Mutating a minibinder against cytidine deaminase

The target was cytidine deaminase from the Terrabacteria group, possibly a single domain of it.

Target sequence: MDFQELYDKAASVLNPRELSEHAQAGTVAAAILTESGNVYTGVCIDTACSMGFCAEHAAAAAMVTQGENHVVWVVNLLFA

Starting binder sequence: SGLTLMIEPLPDGETFRTTIIDPNGNTTTDIVSKDDMDDFMEEFAEKYNYRLLEVEVDVDEDGNTSPEVVVESKDSGKIMMIEVTRYN

The predicted pose of the binder on its target:
């Protein structure tokens, strides 16, 4: 997988939207490429109670849940 | 806009491959050192009518590089932020 493909994966999940009156998602998107060649994506979730949840954190949690921990690349994008 | 900016950290930990795809689909690729990223981003912002908000290149003790750039369109007010990290 080359860098452009990883960038495009991050861009593909970038989708700002309201989840409720008090929560928004998708203003930041992340993609992680692992040494095994797997890609994990995540989006941010923002809440009014000051508990931000960053896109990279979401992608990393998915990666670790699948038993991987060797990152090659991380891409974070915001287009707002 | 149909403007794309990509910043790819290269394995040397010192340079980046930058790619600009303009709204017409024309592609420009350059190799830019970390010391020249400020000048590159200033030139990019001027050419495409952006205000440059941030250019930062972090290098950790293991040599992992993490460029972060933030620009604001003077035409629309929309923000573009790109942050990439390459791990050894």
């Amino acid at each position: 997988m080359d860098f452009q493909e990883l960038y495009d994966k991050a861009a593909s999940v970038l989708n700002p939207r309201e989840l409720s009156e008090h929560a928004q998602a998708g203003t930041v998107a992340a993609a992680i490429l692992t040494e095994s060649g797997n890609v994990y994506t995540g989006v941010c979730i923002d809440t009014a109670c000051s508990m931000g949840f960053c896109a990279e954190h979401a992608a990393a949690a998915a990666m670790v849940t699948q038993g991987e921990n060797h990152v090659v690349w991380v891409v974070n994008l915001l287009f707002a | 806009s149909g403007l794309t900016l990509m910043i790819e950290p290269l394995p040397d930990g010192e340079t980046f491959r930058t790619t600009i795809i303009d709204p017409n689909g024309n592609t420009t690729t350059d190799i830019v050192s970390k010391d020249d990223m400020d000048d590159f981003m200033e030139e990019f912002a001027e050419k495409y009518n952006y205000r440059l908000l941030e250019v930062e290149v972090d290098v950790d003790e293991d040599g992992n590089t993490s460029p972060e750039v933030v620009v604001e369109s003077k035409d629309s007010g929309k923000i573009m932020m790109i942050e990439v990290t390459r791990y050894n």

All structures and binding effects here were predicted from modelled interfaces, not measured.

Round 1 introduced E8S and I82V into the starting binder, the first parent. The variant was predicted to bind far worse. E8, on the binder's first strand, had rested against target F3 and W73, and I82, on its sixth strand, against target L77. Both mutations shortened a side chain, which may have left hydrophobic surface uncovered, but the variant could not be placed reliably on the target.

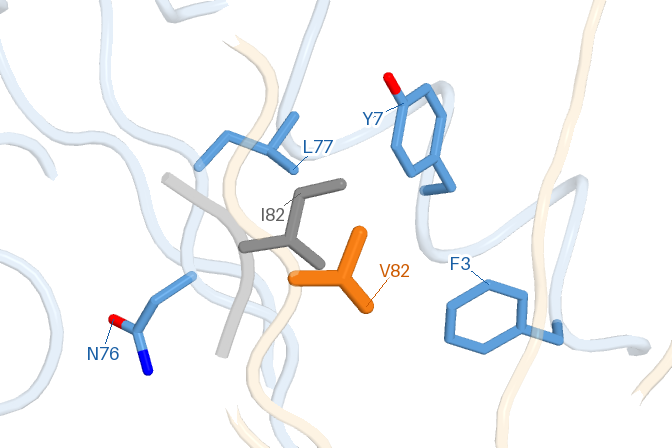
Binder mutation I82V with target F3, Y7, N76 and L77, showing the old side chain in gray, the new one in orange and target residues in blue. In every panel, a dashed line is a polar contact in that particular model; the text goes by what most predictions agree on, which may be fewer bonds.

Round 2 paired K78I with M81V, which was predicted to destabilize the complex. In the parent, K78 touched target A80, while M81 lay against target L78 and hydrogen-bonded to it backbone to backbone. Short, branched side chains may lack the reach of lysine and methionine, though no dependable model of the complex emerged to test this.

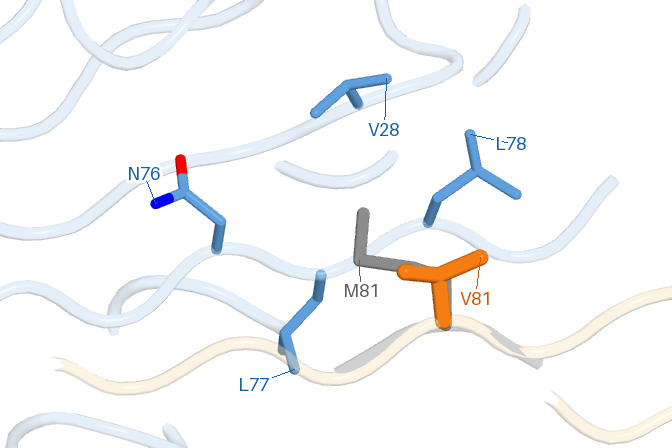
Binder mutation M81V with target V28, N76, L77 and L78.

Round 3 tried E83I and R86V, and the result was predicted to bind worse. E83 had paired its backbone with that of target N76, and R86 had leaned on target W73. Valine offers an aromatic ring less surface than arginine's long chain, a possible cost, but the variant's binding geometry was uncertain.

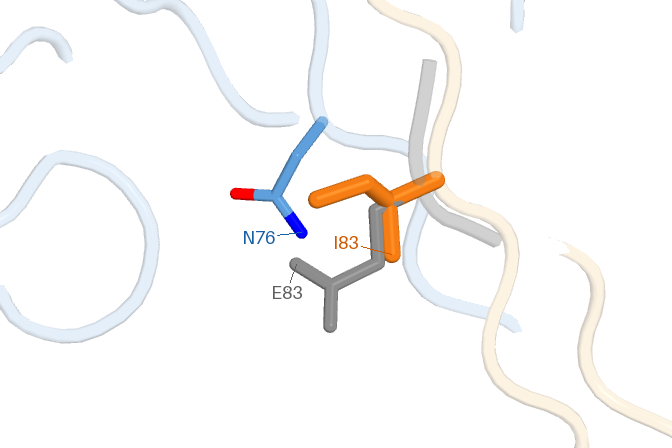
Binder mutation E83I with target N76.

In round 4, M6E and E8I were predicted to destabilize the complex severely. M6 had sat against Q4 and Y7 of a target helix, and E8 against target F3 and W73. The new contacts could not be established. One plausible penalty was putting a charge where methionine had covered an aromatic ring.

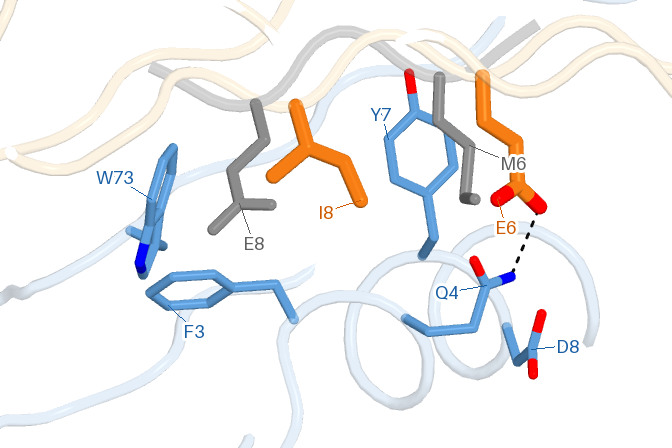
Binder mutations M6E and E8I with target F3, Q4, Y7, D8 and W73.

Round 5 combined I7V and E83D. This design was predicted to bind better and became the parent. V7, on the first strand, only grazed target F3, as I7 had, and D83 kept the backbone hydrogen bonding with target N76. Each mutation removed a carbon while preserving the side chain's character. The unchanged contacts did not explain the gain, and neither mutation could be credited alone.

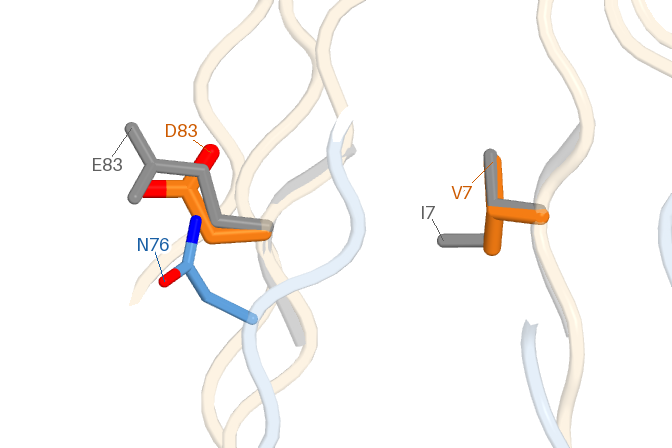
Binder mutations E83D and I7V with target N76.

Round 6 made E8A and V84T on the new parent, and the pair was predicted to destabilize the complex greatly. E8 had touched target F3, and V84 had nestled against target F3 and V75. Alanine trims away most of glutamate, and threonine swaps a methyl of valine for a hydroxyl. With no trustworthy bound structure, it was unclear whether either change mattered by itself.

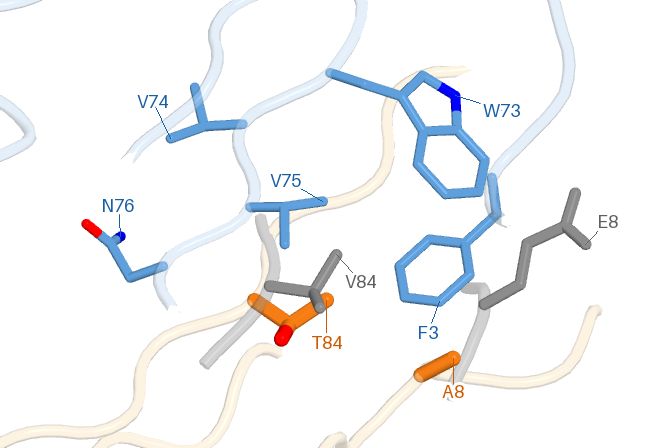
Binder mutations V84T and E8A with target F3, W73, V74, V75 and N76.

Round 7 tested L5F with E8A. The binder was predicted to bind much worse. The parent's L5 had made a backbone hydrogen bond to target Y7, close to the contact between E8 and target F3. Enlarging one side chain and shrinking another might have altered how the first strand sat, but the modelling did not settle on an arrangement.

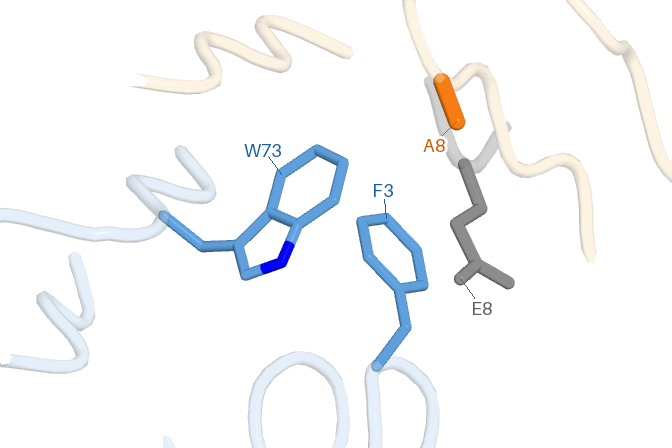
Binder mutation E8A with target F3 and W73.

For round 8, the mutations were D83S and R86W, and they were predicted to destabilize the complex sharply. D83 had been backbone-paired with target N76, and R86 had lain along target W73. Serine retains the backbone groups but drops the charge, while tryptophan is bulkier and less adaptable than arginine. Poor fit beside target W73 was conceivable, although the variant's placement remained unresolved.

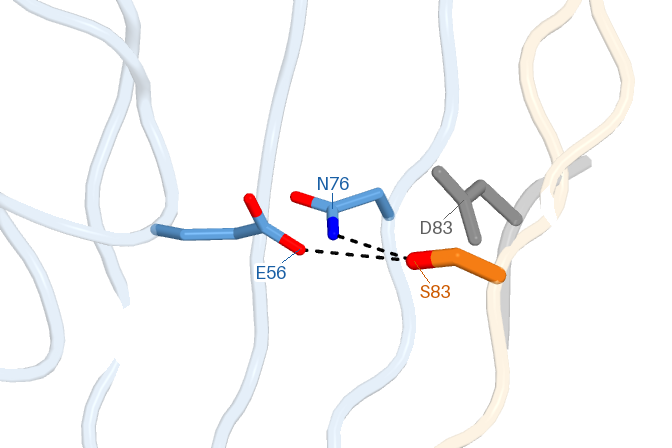
Binder mutation D83S with target E56 and N76.

Round 9 brought in I21T and Y87M, giving a design predicted to bind far worse. I21, on the second strand, had only brushed target Q4. Y87, near the binder's end, had covered target V71, V72 and V74 and shared backbone hydrogen bonding with V72. Losing a broad ring from those valines seemed a likely cost, but no reliable complex was obtained, and I21T could also have affected the binder's fold.

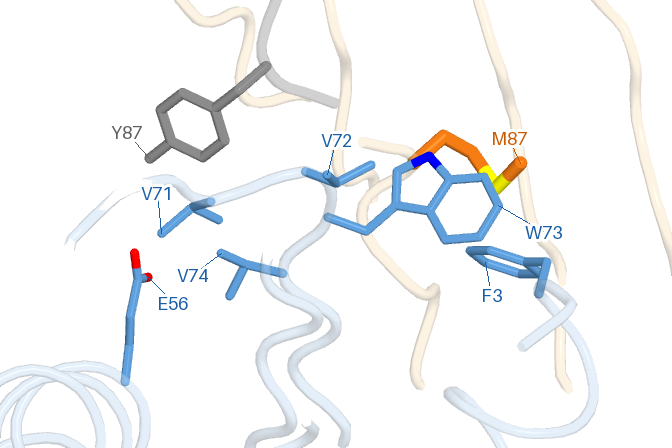
Binder mutation Y87M, laid onto the parent's pose, with target F3, E56, V71, V72, W73 and V74.

In round 10, L5M and R86I were predicted to destabilize the complex heavily. L5 had provided the backbone hydrogen bond to target Y7, and R86 the contact with target W73. Their replacements' contacts were undetermined. Valine, tryptophan and isoleucine at binder position 86 had all appeared in losing pairs, suggesting that hydrophobicity alone did not substitute for arginine.

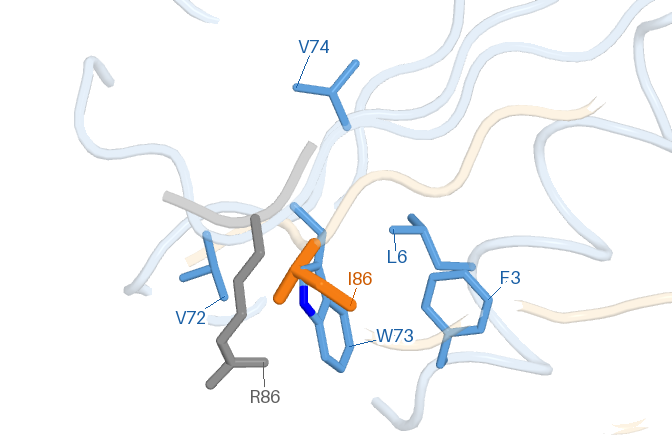
Binder mutation R86I, laid onto the parent's pose, with target F3, L6, V72, W73 and V74.

Round 11 joined M6F to Y87N, and this variant was predicted to bind much worse. M6 had fitted against target Q4 and Y7, and Y87 against target V71, V72 and V74. A rigid phenyl ring may not follow the helix as methionine can, and small, polar asparagine would cover valines poorly. Both explanations were inferences, since the bound arrangement was in doubt.

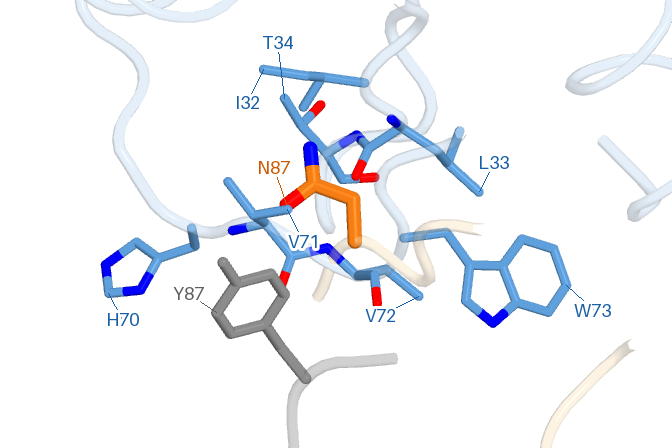
Binder mutation Y87N, laid onto the parent's pose, with target I32, L33, T34, H70, V71, V72 and W73.

Round 12 introduced P67V and V84T. Together they were predicted to stabilize the complex, and both were carried forward. T84 kept valine's contact with target F3 but lost the one with target V75, so the contacts did not account for the improvement. Position 67, on the binder's fifth strand, had no consistent target contact before or after. Valine suits a strand better than proline, which lacks a backbone hydrogen-bond donor, so the benefit may have come through the binder's fold. V84T had now appeared in both a losing and a winning pair.

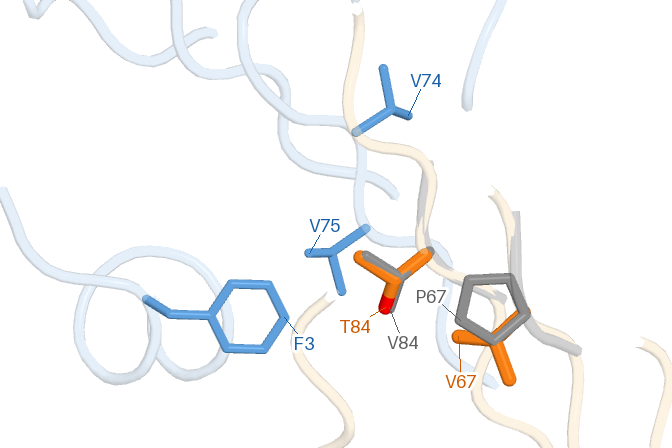
Binder mutations V84T and P67V with target F3, V74 and V75.

Round 13 applied L5F and E8A to this parent. The design was predicted to bind better and became the next parent. F5 gave up the backbone hydrogen bond to target Y7 and only skimmed that residue, while A8 touched target F3 and W73 just as E8 had. Elsewhere, binder P9 gained a backbone hydrogen bond to target W73, and binder I82 gained contacts with target Y7 and V75. A smaller residue at position 8 may have let the binder settle closer. The same pair had fared badly in round 7, so its predicted effect depended on having P67V, V84T or both in place.

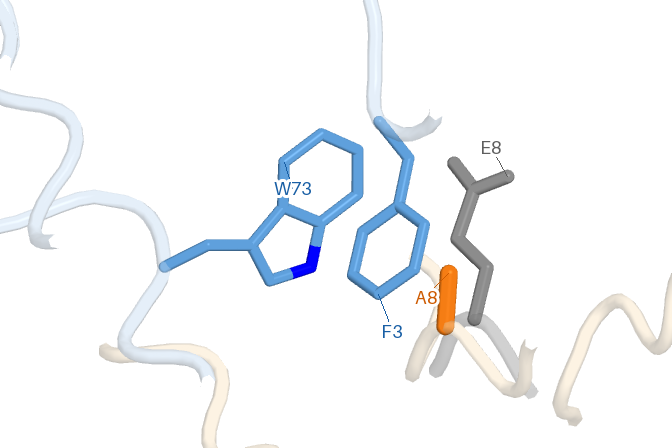
Binder mutation E8A with target F3 and W73.

Round 14 tried A8V and I82V, which were predicted to destabilize the complex. V8 still met target F3 and W73. V82, however, reached only target L77, whereas isoleucine had also reached target Y7 and V75. The hydrogen bond from binder P9 to target W73 disappeared, as did the contact between binder R86 and target V72. As in round 1, valine may have been too short for position 82, though the added bulk at position 8 could also have contributed.

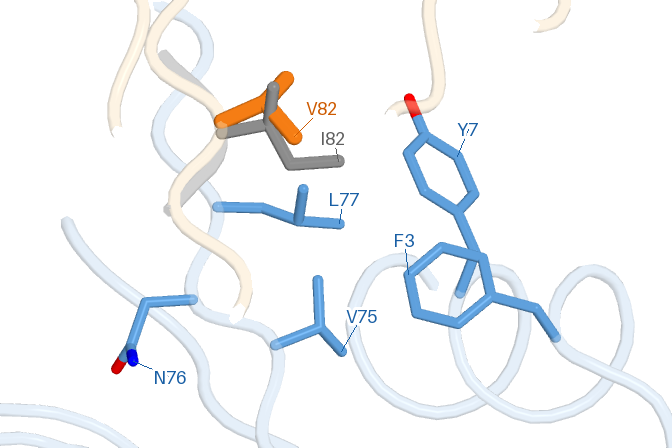
Binder mutation I82V with target F3, Y7, V75, N76 and L77.

With M80W and T85L in round 15, the binder was predicted to bind far worse. W80 touched target F79 as methionine had, and L85 preserved threonine's backbone pairing with target V74. The losses were nearby: binder R86 left target V72, and binder Y87 left target V74. The larger side chains may have displaced the end of the sixth strand, although these changes only partly explained so large a drop.

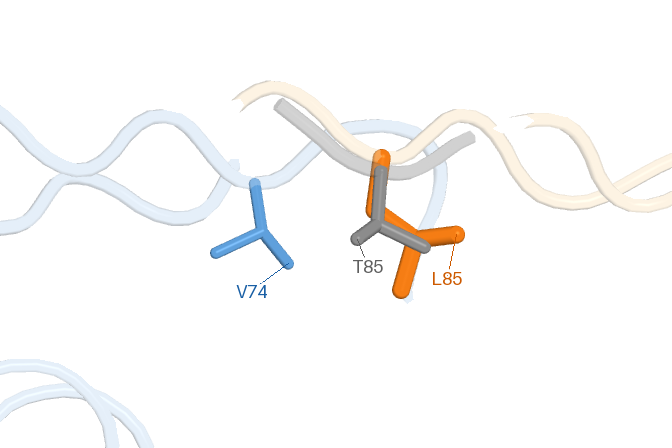
Binder mutation T85L with target V74.

Round 16 combined I79M and R86E, and the outcome was a design predicted to bind worse. M79 retained backbone hydrogen bonding with target A80 but lost isoleucine's close fit against target L78 and A80. E86 stayed on target W73 without reaching target V72. Binder A8 and P9 also lost their contact and hydrogen bond, respectively, with target W73. Compact, branched isoleucine and long arginine appeared to suit these positions better, though their contributions were not separated.

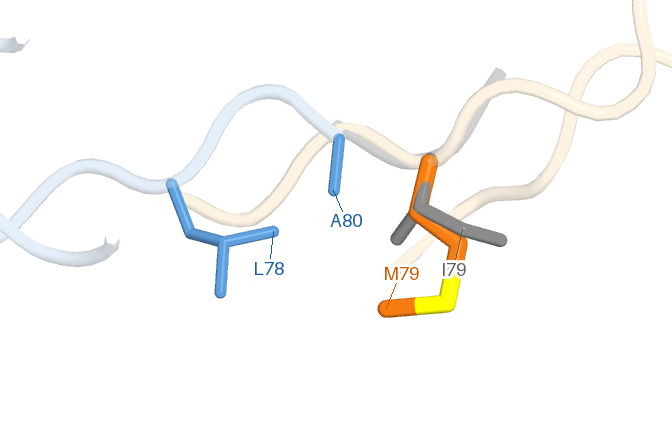
Binder mutation I79M with target L78 and A80.

The best design was the one from round 13, carrying L5F, I7V, E8A, P67V, E83D and V84T. It was predicted to bind far better than the starting binder, with a confidently modelled interface.

Final binder sequence: SGLTFMVAPLPDGETFRTTIIDPNGNTTTDIVSKDDMDDFMEEFAEKYNYRLLEVEVDVDEDGNTSVEVVVESKDSGKIMMIDTTRYN

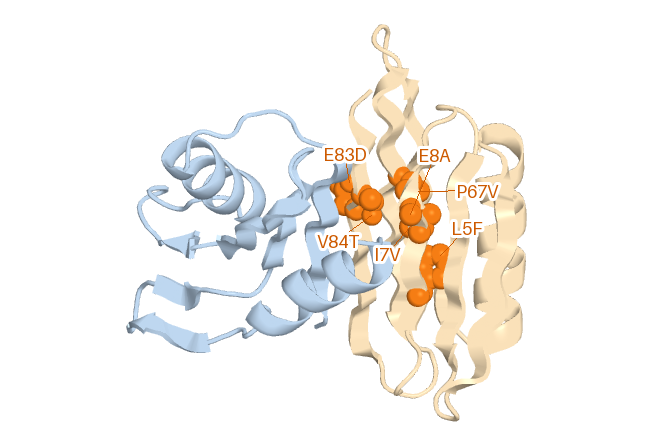
The whole final complex, with the target in pale blue, the binder in pale orange and side chains that differ from the start as orange spheres.

For this target, the predictions favored a binder strand running alongside target residues 72 to 80, with binder I79, M81, D83, T85 and Y87 backbone-paired to target A80, L78, N76, V74 and V72, respectively. The preferred side chains were largely nonpolar: isoleucine at 79 and methionines at 80 and 81 against target L77 to A80, isoleucine at 82 bridging target Y7, V75 and L77, and an aromatic ring at 87 over target V71 and V74. Long arginine at 86 spanned target V72 and W73, while short, polar side chains served at 83 to 85. On the binder's first strand, the predictions favored flexible methionine at 6 against the target helix and P9 hydrogen-bonded to target W73. Small alanine at 8, with phenylalanine at 5, was favored only once V67 and T84 were present.

The predictions argued against shortening binder I82, replacing M6, R86 or Y87 with the residues tried, and enlarging positions 80 and 85 together. Because every mutation was tested with a partner, these preferences applied to combinations, and the same pair could reverse its predicted effect on a different parent.